# Shaping a nanobody against the chaperone FlgN

We began with a 112-residue nanobody that sat against a helical surface of FlgN, a flagellar export chaperone from Leptonema, using its framework as well as all three CDR loops. Nothing was measured in a lab: the structures and the effect of every mutation were computed.

Target: MILEQLRDAFDTEADLLNQALSIEKQKTPVILQAQGKRLKELSDRSDVLLSDLSQLEEERHHLFQSFIESNLPNVEPRIESFISALTQVKESARPRLSTQEWPTLIQELISSVTHFRDTAGALKKEVQANQQLLNRTRRVIQNVMNEIDKPSPAYSPQLKAPHKTGPTSLMVNMNA

Starting nanobody: EVQLVESGGGLVQAGGSLRLSCVASGIDISGNRMAWYRQPPGNERDWVATIIRENTYYADSVKGRFTVSRDNAKNTLYLQMNSLEPEDTATYYCWDSYNSIWGQGTLVTVSS

Co-folded model of the target and the binder:
């Protein structure tokens, strides 16, 4: 009933988060290789998942609020407070009309909400790590561009991939 | 006693196929949220696929190549892995979300 609906909603959202996390992990080598088109493709796909997630979260929020108001009226409508309240219900006297299935459903819901929270945290950390990596890569590129803009020595070497042993002596005039 | 036991791992050439099995005992996995995770050598455990009742979800890197399924009569979860790549080399773990239990894992090595 409402417990099953909440469990299923958190499970579905956690699996959308897992899909987004999987895409986010694919971005790391793409950032290192400066593949901007591929990065956009991955970001476009994750945006679809995050839009679907946002809609599901809105729908689940109503179910979540209704459950707390009816069954846990003194509990703040926050994930951490909800997990704590469900844990207390599981460990104390069971709810009225309880069967073996009520304690099972409460345990399943605790597990589903916990996994949802942990998966969301993992995605946040991965997004933050990729943002930091992207910022560092941009700084390196900017430093190289600043070196290119400095006045050249008395000659104008051809731009080539530098090698430790390769001679760069005979320069192609870029300008003309 | 409650446990999940994976099997079916091994050495396979790139492009090949394997089917992993996860036999549950002491619990009924029918309808449960079950998942496959993998841990590549020297890396963190990554999510691969989930099954919840009739719905399945896949990591982007395995979509179209891997299929998760469940046989309720045998209390067994499967992962069919096709078109294997060297990047699929990992220890594969079965997980029951609702009972918070992991298997011990089965090693898959994909050679080029």

Numbering is sequential along each chain, with no antibody scheme. The nanobody's Arg33, Thr50, Tyr57 and Tyr98 gathered around an acidic patch formed by target Asp11 and Asp15, while its Trp95 rested on target His115. In the framework, Trp47 lay against target Asn18 and Gln19, and Asp46 and Asp60 formed salt bridges with target Lys25 and Arg45, respectively.

Each candidate was built on the best design so far, which we called the baseline.

## 1. Y57F

Judged against the baseline, Y57F conferred improved predicted binding. This CDR2 ring lay against target Asp15 before and after, so the contacts did not explain the gain. Perhaps the tyrosine hydroxyl had been costly to shield from water. Phe57 was carried forward.

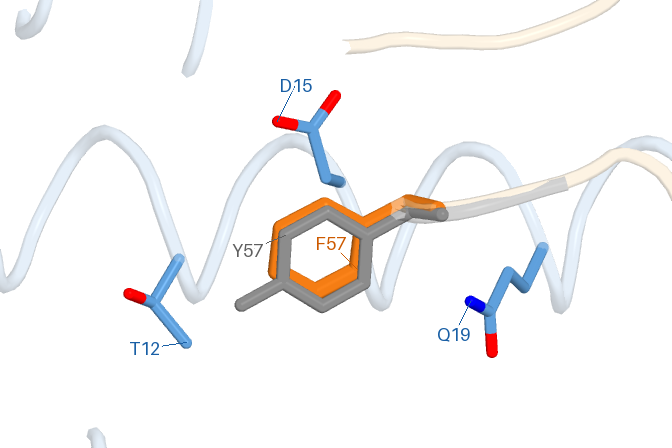
Y57F beside target Thr12, Asp15 and Gln19, with the old side chain gray, the new one orange and target residues blue. Each close-up shows one of several predicted models, with close polar atoms joined by dashes; the description keeps to bonds found in a majority of the models.

## 2. R53N/S97R

Versus the baseline, R53N/S97R was predicted to be a much weaker binder. In CDR2, Arg53 had paired with target Asp8, despite sitting near the like-charged target Arg7. In CDR3, Ser97 had made a backbone hydrogen bond to target Ser111. Losing the salt bridge may have hurt, but no reliable complex emerged to show it, and the baseline stood.

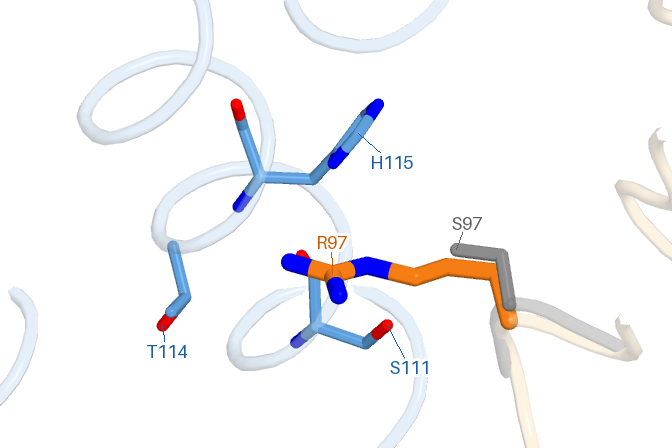
S97R, overlaid on the baseline pose, with target Ser111, Thr114 and His115.

## 3. I29F/N55L/S97R

Modelled binding after I29F/N55L/S97R was far weaker, and the candidate was dropped. It could not be placed with confidence. Neither Ile29 in CDR1 nor Asn55 in CDR2 had touched the target consistently, so suspicion fell on Arg97, shared with the previous candidate, although neither had tested it alone.

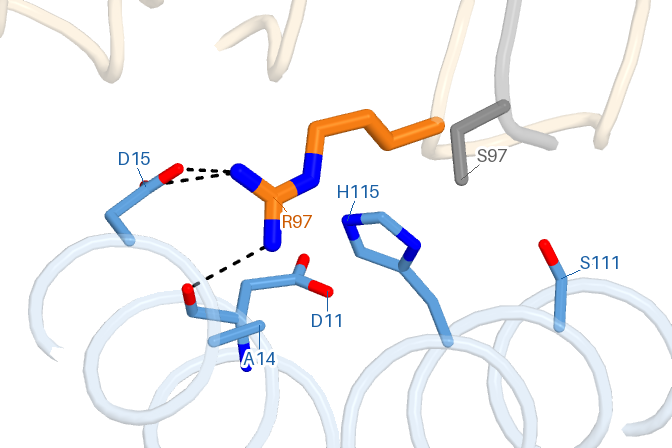
S97R with target Asp11, Asp15, Ser111 and His115.

## 4. R53K/F57W/S97F

In our computational screen, R53K/F57W/S97F was predicted to weaken binding sharply. Lysine kept the charge that had paired with target Asp8, but the other mutations added bulk where the nanobody had met target Asp15 and Ser111. Crowding was plausible, though the pose was too uncertain to tell. The baseline stayed.

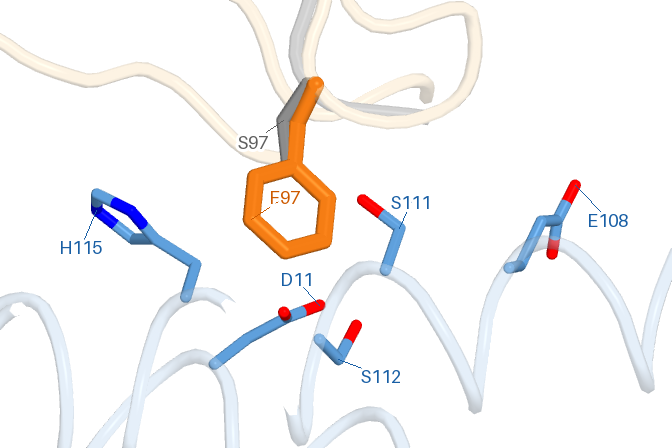
S97F, overlaid on the baseline pose, with target Asp11, Ser111 and His115.

## 5. R53S/S97T/Y98S

Compared with the baseline, R53S/S97T/Y98S greatly diminished predicted binding and was set aside. Tyr98 in CDR3 had leaned on target Arg7, Asp11 and Glu108, and hydrogen-bonded to that aspartate. Serine could hardly cover the same surface, and the salt-bridge partner for target Asp8 went too. Either loss might explain why no convincing pose was found.

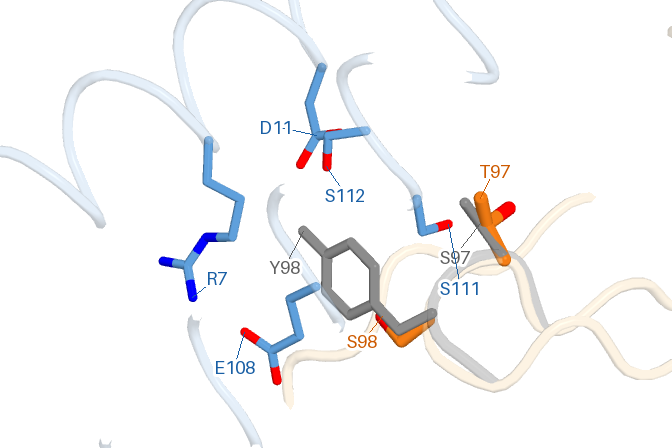
Y98S and S97T, overlaid on the baseline pose, with target Arg7, Asp11, Glu108 and Ser111.

## 6. I52N/S97R/Y98P

The I52N/S97R/Y98P candidate was expected to be a stronger binder than the baseline. Arg97 formed salt bridges with target Asp11 and Asp15, hydrogen-bonded to the Asp11 backbone and lay against target His115, while keeping the backbone bond to target Ser111. Pro98 touched only target Glu108, and Asn52 grazed target Asp15, whereas isoleucine had rested on target Asp11.

Elsewhere, the nanobody's Trp47 reached target Ser22 and its Phe57 reached target Gln19. Against that, its Lys63 approached the like-charged target Arg45, and its Arg33 and Thr50 lost their hydrogen bonds to target His115 and Asp15.

So S97R, present in two earlier setbacks, fared differently in new company. Proline restricts the backbone and may have shaped CDR3 to accommodate it, but no single mutation could claim the credit. All three were carried forward.

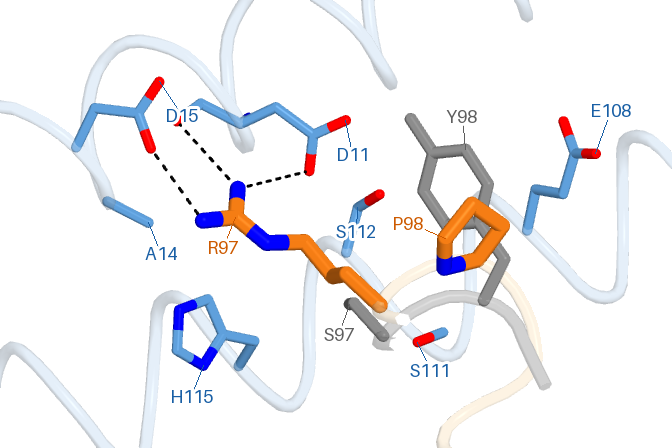
Y98P and S97R with target Asp11, Asp15, Glu108, Ser111 and His115.

## 7. R33L/T50R/F57R

Computed binding after R33L/T50R/F57R was much weaker. Arg33 in CDR1 had bridged to target Asp11 and Asp15, Thr50 had brushed the latter, and Phe57 had covered target Asp15 and Gln19. The candidate had no dependable pose and was discarded. Apparently, positive charge nearby could not stand in for a well-placed arginine and ring.

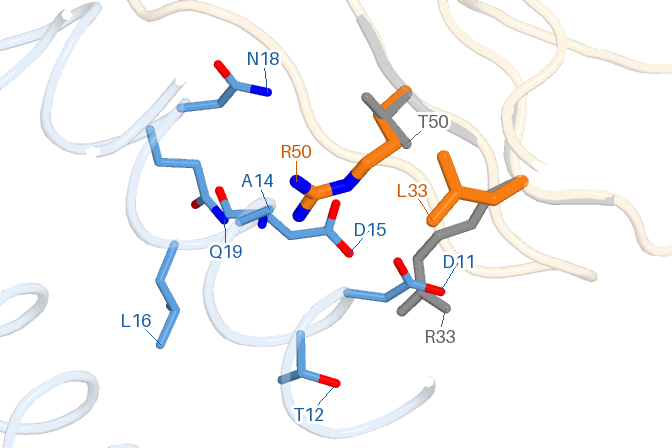
R33L and T50R, overlaid on the baseline pose, with target Asp11, Asp15, Asn18 and Gln19.

## 8. P98T

P98T was predicted to weaken binding substantially. Threonine still touched target Glu108, and the nanobody's Arg97 even gained a hydrogen bond to target His115. Farther away, however, its Trp47 lost target Ser22 and its Phe57 lost target Gln19. This single mutation suggested that proline helped set how the whole nanobody sat. Pro98 stayed.

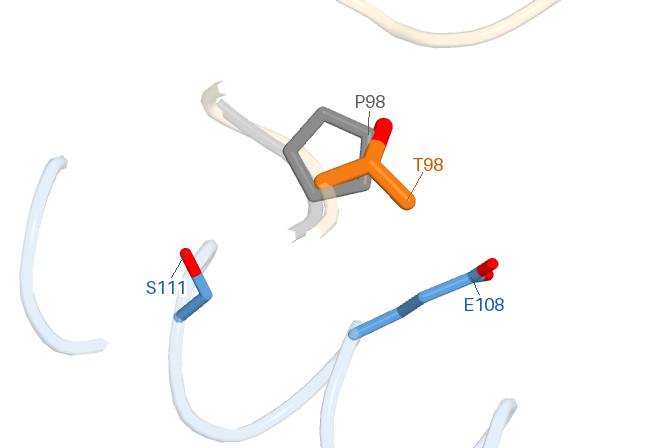
P98T with target Glu108 and Ser111.

## 9. N52D/F57I/S100Y

Judged against the baseline, N52D/F57I/S100Y conferred far poorer predicted binding and was not kept. The nanobody's Asn52 and Ser100 had only skimmed target Asp15 and Ser111, respectively. The new pose was unreliable, but an added acid near target Asp15 may have been repelled, and isoleucine lacked the flat face of Phe57.

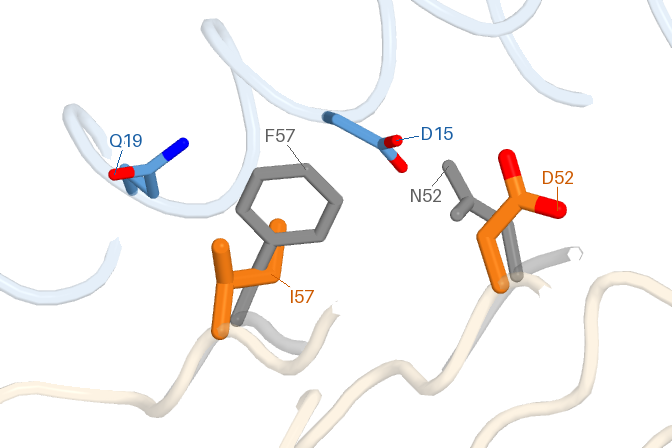
F57I and N52D with target Asp15 and Gln19.

## 10. T50A/N52L

Versus the baseline, T50A/N52L was modelled as by far the weaker binder. Both CDR2 residues had made only glancing contact with target Asp15, which hardly explained the loss of a credible pose. Perhaps that charged group preferred polar neighbours. The baseline held.

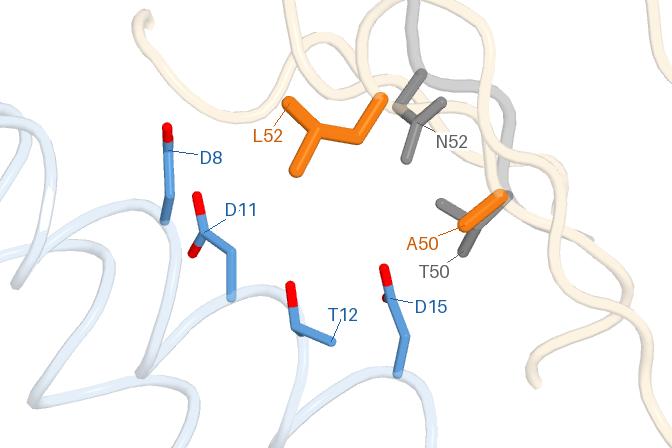
N52L and T50A with target Asp8, Asp11, Thr12 and Asp15.

## 11. F57T/R97N/S100R

Predicted binding after F57T/R97N/S100R fell steeply. The mutations removed the ring over target Asp15 and Gln19, took a positive charge from the acidic patch, and put a long side chain near target Ser111. With no trustworthy pose, we could not apportion the blame, and none was retained.

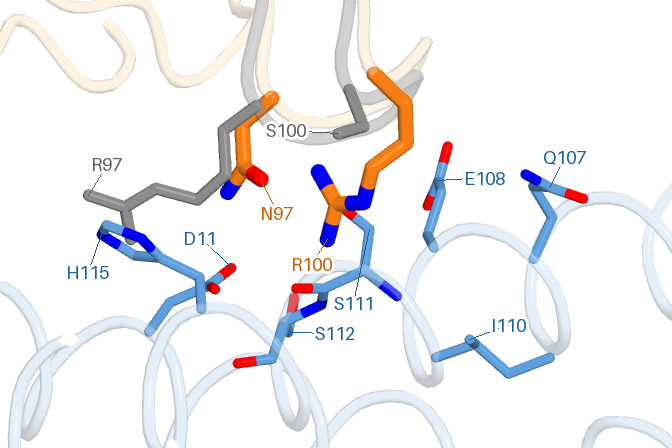
R97N and S100R, overlaid on the baseline pose, with target Asp11, Glu108, Ser111 and His115.

## 12. I29F/R97A

In our screen, I29F/R97A was predicted to strengthen binding. Ala97 gave up both salt bridges and the contact with target His115, keeping only the backbone bond to target Ser111. Meanwhile, framework Tyr37 gained hydrogen bonds to target Asn18 and His115.

The smaller side chain may have let the framework settle in while the nanobody's Arg33 still served the acidic patch. Phe29, like isoleucine before it, made no lasting target contact, although an indirect contribution remained possible. Both mutations joined the baseline.

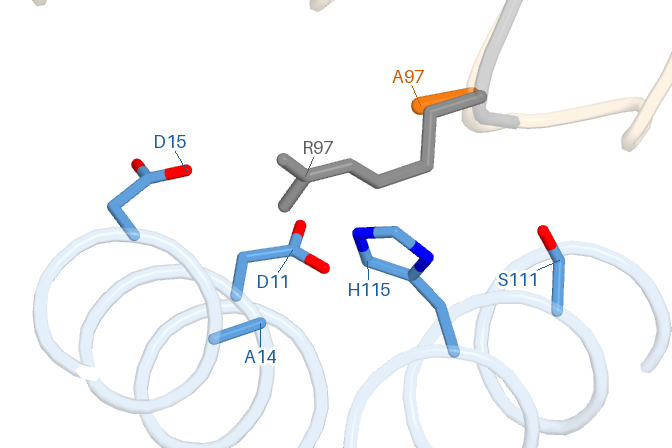
R97A with target Asp11, Asp15, Ser111 and His115.

## 13. R33L/F57D/P98V

Relative to the baseline, R33L/F57D/P98V severely diminished predicted binding and was dropped. Leucine could not replace the salt bridges from Arg33 to target Asp11 and Asp15, aspartate brought negative charge toward that same patch, and CDR3 lost its proline beside target Glu108. Any of these might have left the pose unresolved.

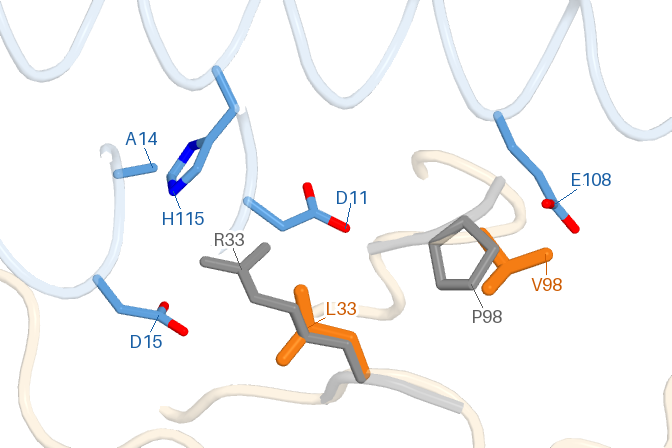
R33L and P98V, overlaid on the baseline pose, with target Asp11, Asp15 and Glu108.

## 14. F57Y/P98D

The F57Y/P98D candidate was expected to bind far more weakly than the baseline. It restored the less favored tyrosine beside target Asp15 and put an acid where proline had touched target Glu108. Repulsion or a looser loop may have contributed, though no clear pose emerged. Neither mutation was kept.

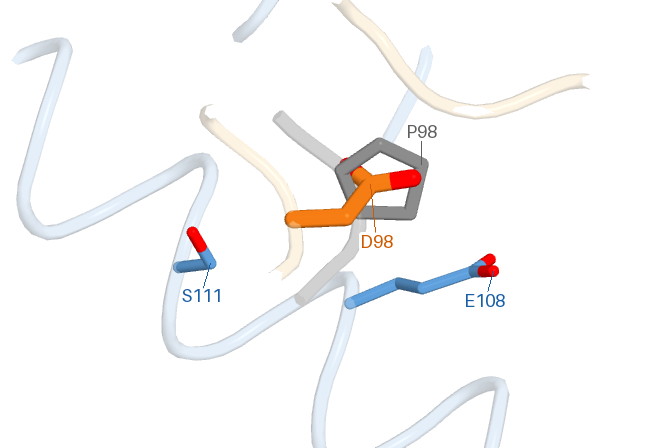
P98D with target Glu108 and Ser111.

## 15. A97T/P98S

Modelled binding after A97T/P98S was much weaker. Ala97 and Pro98 had held CDR3 against target Ser111 and Glu108, whereas this candidate found no assured placement. A branched side chain followed by a more flexible residue may have disturbed the loop. The baseline was unchanged.

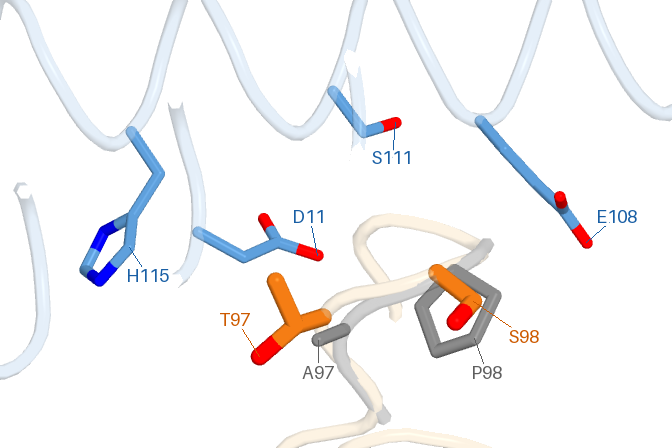
P98S and A97T with target Asp11, Glu108, Ser111 and His115.

## What FlgN asked of a binder

The best design overall was candidate 12, carrying I29F/I52N/Y57F/S97A/Y98P relative to the start, and its predicted binding was far stronger than where we began.

Final nanobody: EVQLVESGGGLVQAGGSLRLSCVASGIDFSGNRMAWYRQPPGNERDWVATINRENTFYADSVKGRFTVSRDNAKNTLYLQMNSLEPEDTATYYCWDAPNSIWGQGTLVTVSS

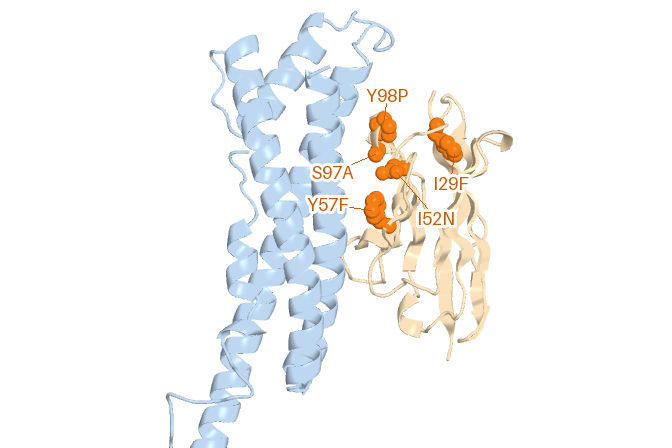
The final complex, with the target pale blue, the nanobody pale orange and side chains that differ from the start as orange spheres.

The predictions favored a broad interface with much of the contact in the framework. There, Glu44, Asp46 and Asp60 paired with target Lys125, Lys25 and Arg45, respectively, Trp47 covered target Asn18, Gln19 and Ser22, and Tyr37 hydrogen-bonded to target Asn18 and His115. Trp95 in CDR3 rested on that same histidine. None of these nanobody positions was varied, so the case for acids and aromatics there rested on the modelled structure.

In the loops, single mutations supported phenylalanine over tyrosine at 57 and proline over threonine at 98. Combined mutations pointed more tentatively to arginine at 33, facing target Asp11 and Asp15, small polar residues at 50 and 52, and alanine at 97, where the backbone bond persisted and extra salt bridges appeared dispensable.

The predictions argued against replacing Pro98, removing the charge at 33 or the ring at 57, and placing acids beside target Asp15 or Glu108.